# Shaping a minibinder for desulfoferrodoxin

The target is desulfoferrodoxin, with the sequence: MTQLREVYYCEKCGNVVEVLNEGAPALVCCGVPMEKLEAKTEDASTEKHVPFVQEVEGGVLVKVGQNQAHPMLENHYIKFIEVVRKDKVYRLELKPNDMPEGFFPVKKEDIIEVREWCNLHGFWKS

The starting minibinder is: GRRLRDDETLSVSGYARIDGERRRFQAYRERGRVILTIDRDRRAYSRSEAAEVYRREFEDANDEFFLLLVR

All structures here are computed rather than measured, so read every effect on binding as a prediction.

## The first strand and the second helix

The first candidate mutates the binder at L10N + D63N, and the modelled interface deteriorates sharply. Originally, L10 in the first strand rests against target L92, while D63, in the loop before the second helix, touches target K88 and Y90 and hydrogen-bonds to the latter. The mutations remove a hydrophobic side chain and a negative charge. Either loss could matter, but the model finds no reliable placement for this binder.

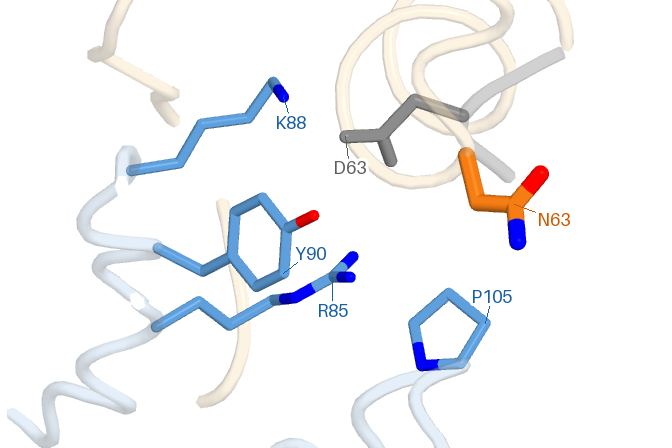
D63N overlaid on the earlier design's pose near target R85, K88, Y90 and P105, with the old side chain gray, the new one orange and target residues blue. Here and below, any dashes link polar atoms that lie close in one sampled model; a bond that most other predictions lack is treated as absent in the text.

L68W, in the second helix, leaves predicted binding essentially unchanged. Leucine contacts target P105, and the broader tryptophan reaches target F103 too. Elsewhere, binder S11 loses its side-chain hydrogen bond to target R91 and binder R24 stops packing against target N21, which may offset the gain.

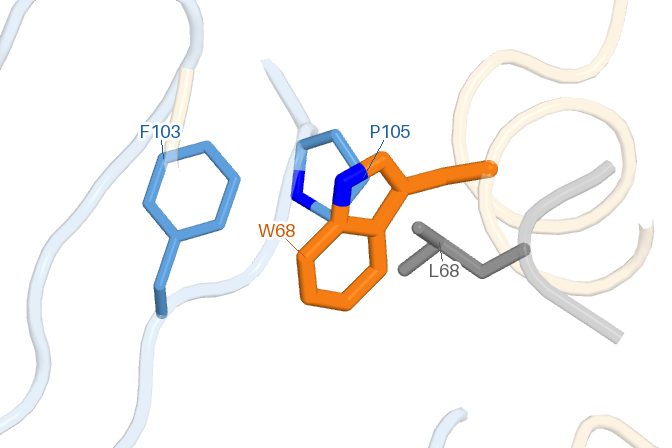
L68W beside target F103 and P105.

With E8M, the modelled interface improves. The glutamate, in the loop before the first strand, has no lasting contact with the target, and methionine only grazes target L94. Binder D63 also gains a salt bridge to target K88. Removing a negative charge near target E93 and D98 may help, though the direct contacts explain little. This becomes the best design so far.

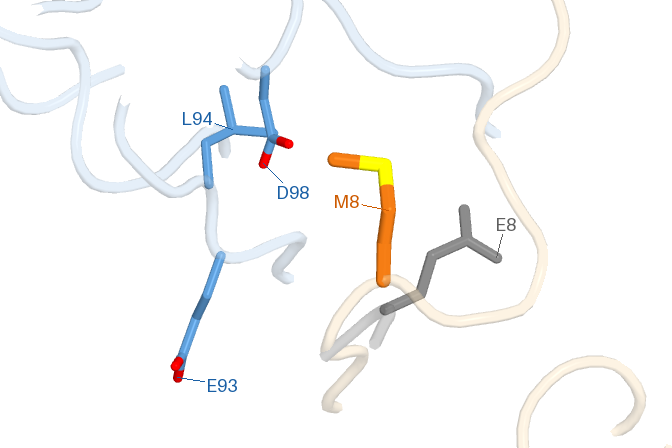
E8M near target E93, L94 and D98.

S11P + R22Y is predicted to destabilize the complex severely. Binder S11 pairs its backbone with target R91, joining the two proteins strand to strand, and R22 in the second strand forms a salt bridge with target D87. Proline lacks the backbone NH used in such pairing, and tyrosine lacks arginine's charge. No dependable pose emerges, and either mutation could be responsible.

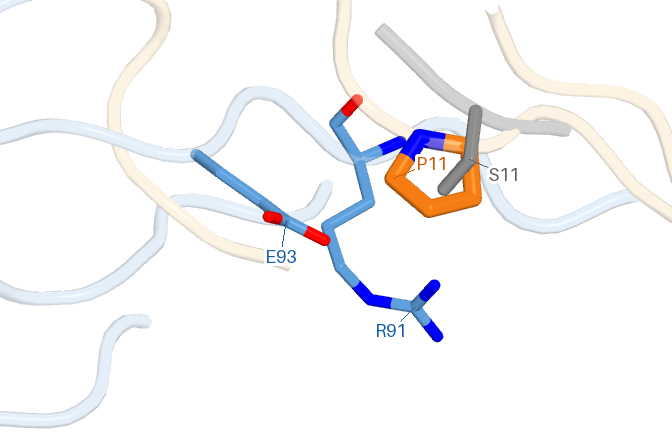
S11P overlaid on the earlier design's pose, with target R91 and E93.

D63E is predicted to weaken binding greatly. Aspartate lies against target K88 and Y90, making a salt bridge to the lysine and a hydrogen bond to the tyrosine. Glutamate keeps the charge but holds no consistent contact. Binder Y15, R24 and E64 also lose packing, and new contacts from M8, L10 and R24 do not compensate. One extra methylene apparently puts the carboxylate out of position, so even a conservative mutation can be costly.

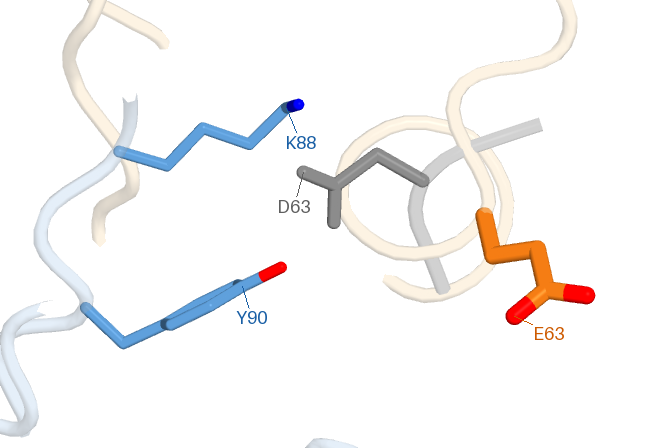
D63E with target K88 and Y90.

## The two strands and their adjoining loops

The modelled interface deteriorates with S13N, in the first strand. Like serine, asparagine pairs its backbone with target V89, and it adds hydrogen bonds to target R5 and packing against target L20. These contacts do not explain the decline. Perhaps the larger amide fits awkwardly, or its new bonds fail to repay the cost of shedding water.

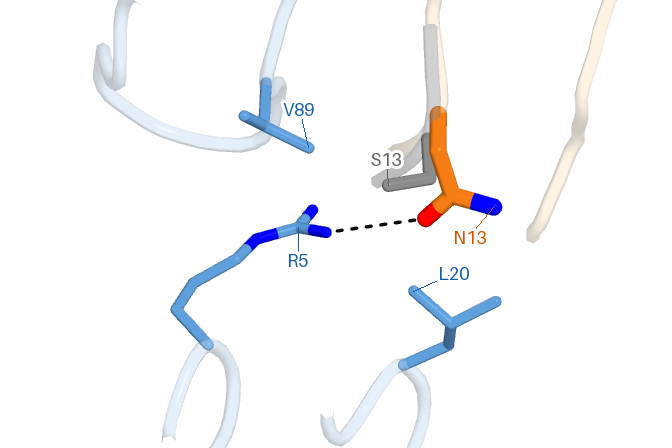
S13N among target R5, L20 and V89.

R24L + D63F is predicted to weaken binding. In the second strand, R24 packs against and hydrogen-bonds to target N21, whereas leucine leans on target L20. Phenylalanine at 63 gives up the aspartate's contacts with target K88 and Y90, and binder F65 loses touch with target F104. Binder Y15 gains hydrogen bonds to target N21 and K88. Given D63E, losing the aspartate is the likelier cause, though this candidate cannot separate the mutations.

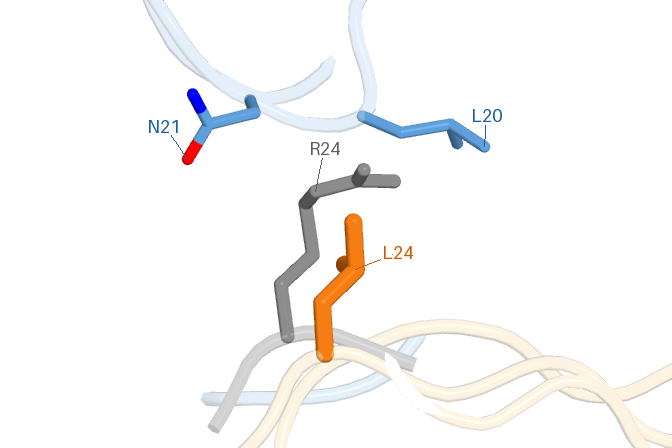
R24L next to target L20 and N21.

R24A + Q26F, both in the second strand, is predicted to stabilize the complex. Alanine still touches target N21, whose hydrogen bond now comes from binder Y15 instead of R24. Where glutamine only brushes target L20, phenylalanine settles against it. Covering a leucine with an aromatic ring is a plausible benefit, but the credit belongs to the pair. Both mutations join E8M in the best design so far.

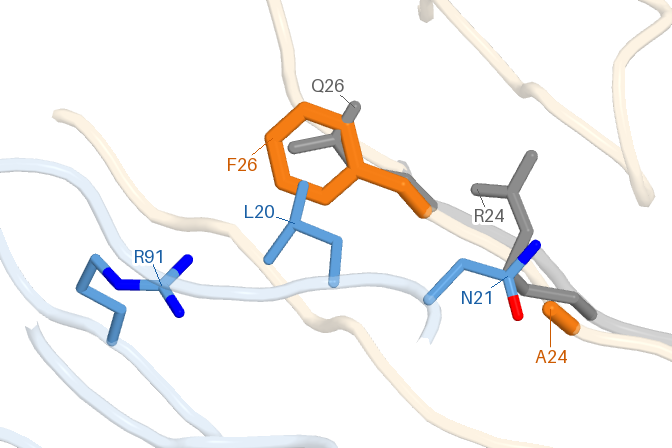
R24A + Q26F with target L20, N21 and R91.

For D7I + T9S, the model predicts much weaker binding. Binder D7, in the loop before the first strand, lies only lightly against target K95 here, and T9 pairs with and packs against target E93. Isoleucine removes a charge that complements the lysine, while serine lacks the branching that suits threonine to a strand. Both could loosen this end of the interface, but without a reliable pose that remains conjecture.

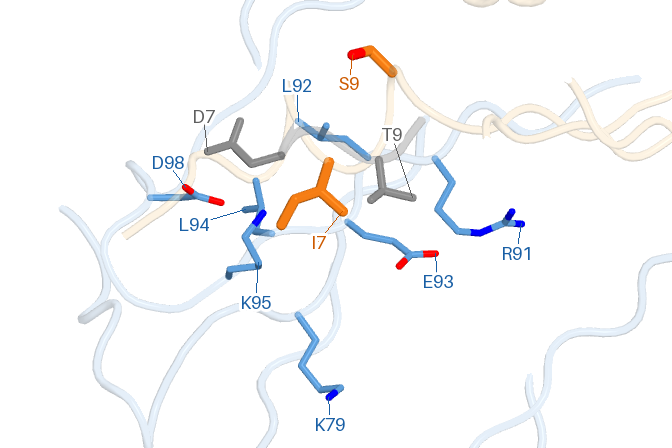
D7I + T9S overlaid on the earlier design's pose, near target R91, L92, E93, L94 and K95.

## The second helix and the flanks of the paired strands

L67Y + L68W, in the second helix, improves the modelled interface. Tryptophan again extends the contact from target P105 to F103, while neither leucine nor tyrosine at 67 consistently touches the target. Binder R2 gains packing against target F103, and binder Y15 loses its hydrogen bond to target N21. Since L68W alone was neutral in an earlier design, the benefit may depend on Y67 or on the mutations adopted since. Both are carried forward into the best design so far.

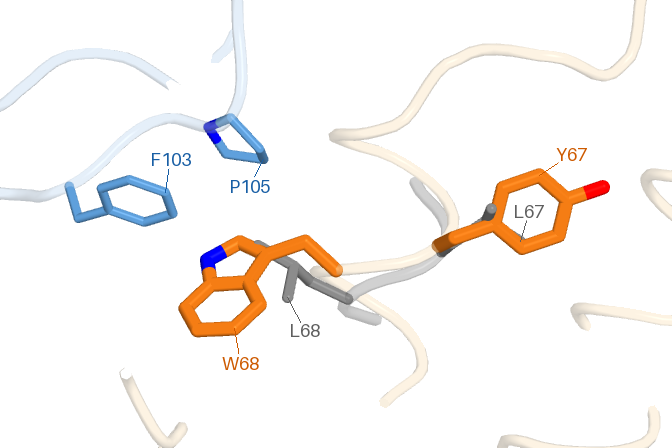
L67Y + L68W with target F103 and P105.

Y15R + Y28R makes little difference to the predicted stability of the complex. In the first strand, Y15 packs against target L4 and E22 and hydrogen-bonds to E22. Arginine trades these for a salt bridge to E22 and a hydrogen bond to target N21, keeping the backbone pairing with target D87. Position 28, in the second strand, goes from no regular contact to a salt bridge with target E93. Exposed salt bridges compete with water and may simply balance the lost packing.

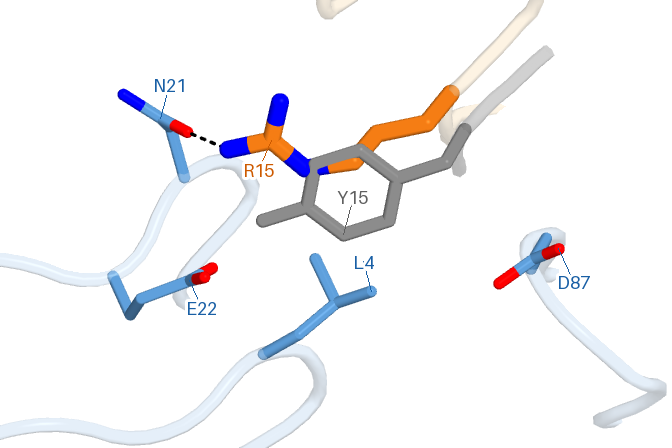
Y15R among target L4, N21, E22 and D87.

R42Q + N62D is predicted to destabilize the complex. Neither position 42, in the fourth strand, nor 62, in the loop beside D63, holds a contact with the target before or after. Binder M8 even gains packing against target L92, and binder Y15 a hydrogen bond to target N21. The contacts offer no explanation, although both mutations make the binder more negative and could affect its own structure.

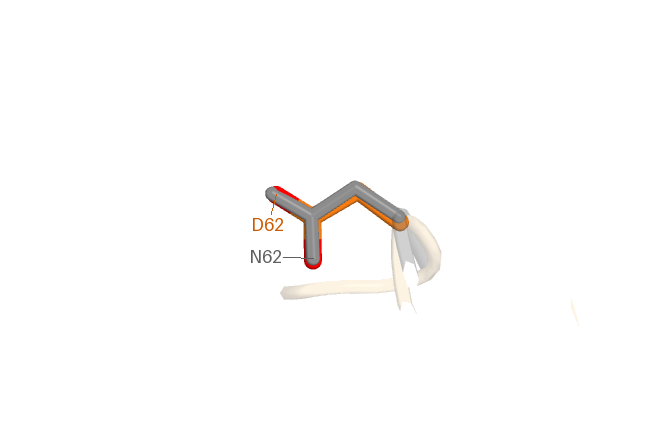
N62D, with no target residue close enough to be drawn.

L10I + Y15R makes the modelled interface deteriorate badly. Leucine sits firmly against target L92, but isoleucine only skims target R91 and L92. R15 again replaces tyrosine's packing with polar contacts to target N21 and E22. Binder R2 leaves target F103 and binder D7 loses its backbone hydrogen bond to target K95, despite new salt bridges from binder D60 and D63 to target K88 and R85, respectively. Y15R was tolerated alongside Y28R, which casts more suspicion on L10I.

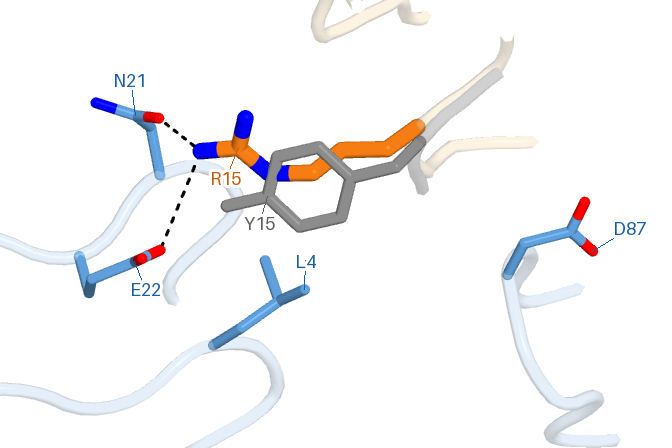
Y15R with target L4, N21, E22 and D87.

Predicted binding holds about level with F26Y + Y28R. Tyrosine covers target L20 as phenylalanine does, and R28 again forms a salt bridge with target E93 where Y28 has no stable partner. That bridge has now appeared twice without a net gain, suggesting it is worth little.

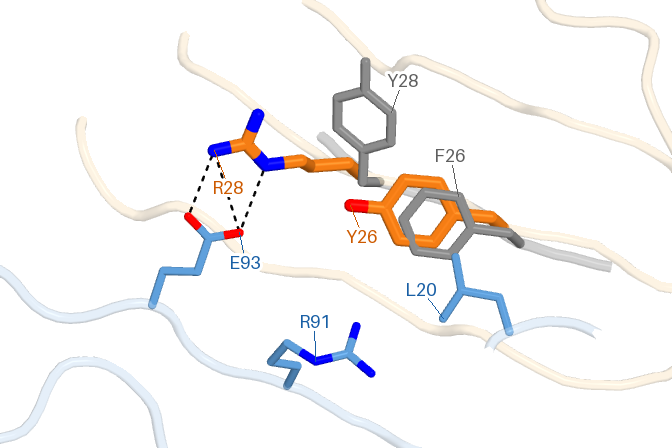
F26Y + Y28R near target L20, R91 and E93.

L10I + N62D is predicted to weaken binding substantially. Isoleucine again makes only glancing contact with target R91 and L92. D62, unlike the asparagine, reaches target R85 for a salt bridge, but binder D63 stops packing against target Y90 and binder D7 loses its backbone bond to target K95. Both L10I candidates lose that bond, so branching closer to the backbone may disturb this end of the strand. L10I is never tested alone, however, and N62D has also appeared in another weaker candidate.

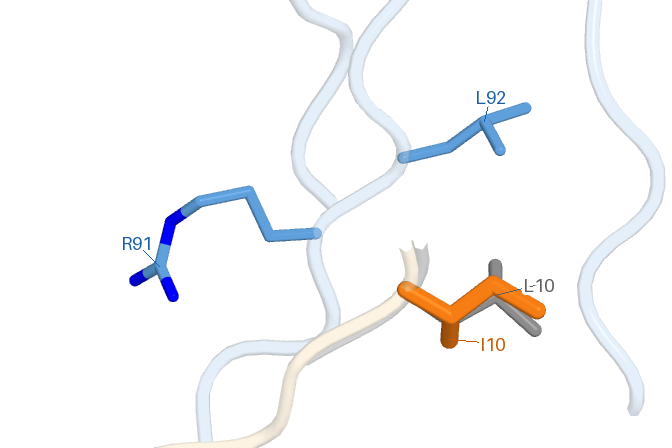
L10I beside target R91 and L92.

With Y15R + F66L, the complex is predicted to be far less stable. R15 makes the same exchange of packing for polar contacts, and position 66, in the second helix, has no persistent target contact either way. Yet the binder shifts: D63 loses its salt bridge to target K88 and hydrogen bond to target Y90, A24 leaves target N21, and E64 picks up target R85 and V106. F66 may support the helix from within the binder, though Y15R could contribute.

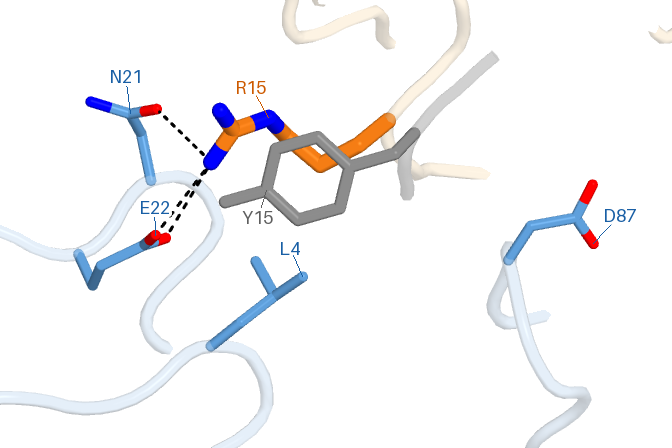
Y15R shown against target L4, N21, E22 and D87.

D7L + S13G causes a steep deterioration of the modelled interface. In the best design so far, D7 makes a backbone hydrogen bond and a salt bridge to target K95. Binder S13 pairs with target V89, touches target L20 and hydrogen-bonds to target R91. Leucine cannot form the salt bridge, and glycine removes the hydroxyl while making the strand more flexible. The model cannot settle on a pose, and either mutation may be the cause.

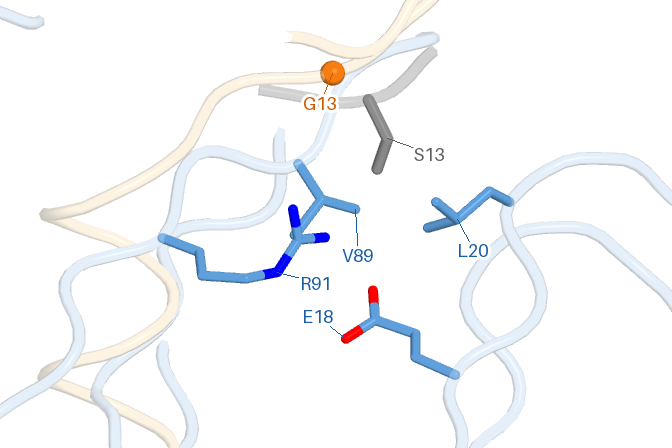
S13G overlaid on the earlier design's pose, with target E18, L20, V89 and R91.

F26Y alone has no appreciable effect on predicted binding. Either ring lies against target L20, and the added hydroxyl finds no target partner, while binder A24 loses contact with target N21. As with F26Y + Y28R, the ring seems to be what matters, and F26 stays.

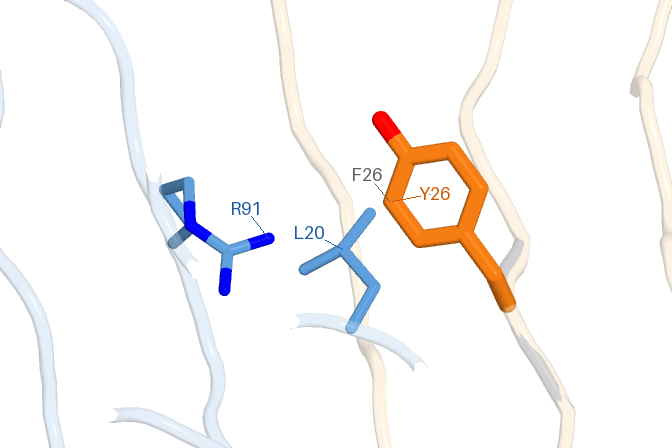
F26Y beside target L20 and R91.

## The complete interface

The best design overall carries E8M + R24A + Q26F + L67Y + L68W. It is predicted to bind much more strongly than the start, and its interface is modelled with confidence.

Its sequence is: GRRLRDDMTLSVSGYARIDGERRAFFAYRERGRVILTIDRDRRAYSRSEAAEVYRREFEDANDEFFYWLVR

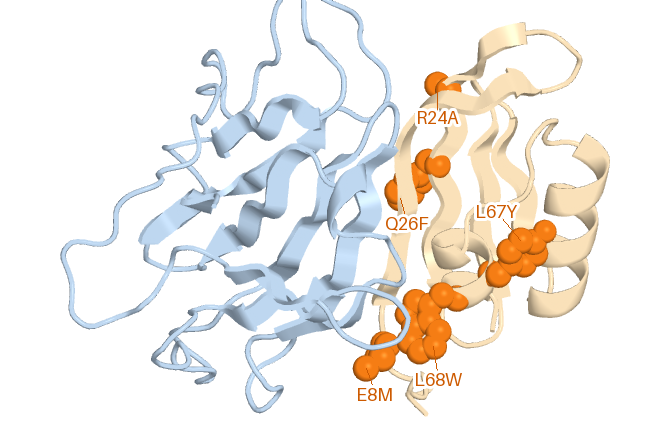
The whole final complex, with the target pale blue, the binder pale orange and side chains that differ from the start as orange spheres.

The predictions favor a binder that pairs a strand with the target's edge, joining binder T9, S11, S13 and Y15 to target E93, R91, V89 and D87 through the backbone. Along it, they favor leucine at 10 against target L92 and a small serine at 13. Candidates with proline or glycine in this strand, or isoleucine or asparagine at 10, all fare much worse, though each has a second mutation.

The clearest side-chain preference is aspartate at binder 63, facing target K88 and Y90, where even glutamate is poorly tolerated. Binder D7 opposite target K95 and binder R22 opposite target D87 also look worth keeping, on evidence from paired mutations.

Around this core, the models favor aromatic packing: phenylalanine or tyrosine at binder 26 over target L20, alongside alanine at 24, and binder F65 and W68, accompanied by Y67, over target Y90, F103, F104 and P105. Methionine is preferred to glutamate at binder 8. Extra salt bridges and hydrogen bonds at the rim bring no predicted gain in themselves, and residues away from the target, such as binder F66, should not be assumed free to change.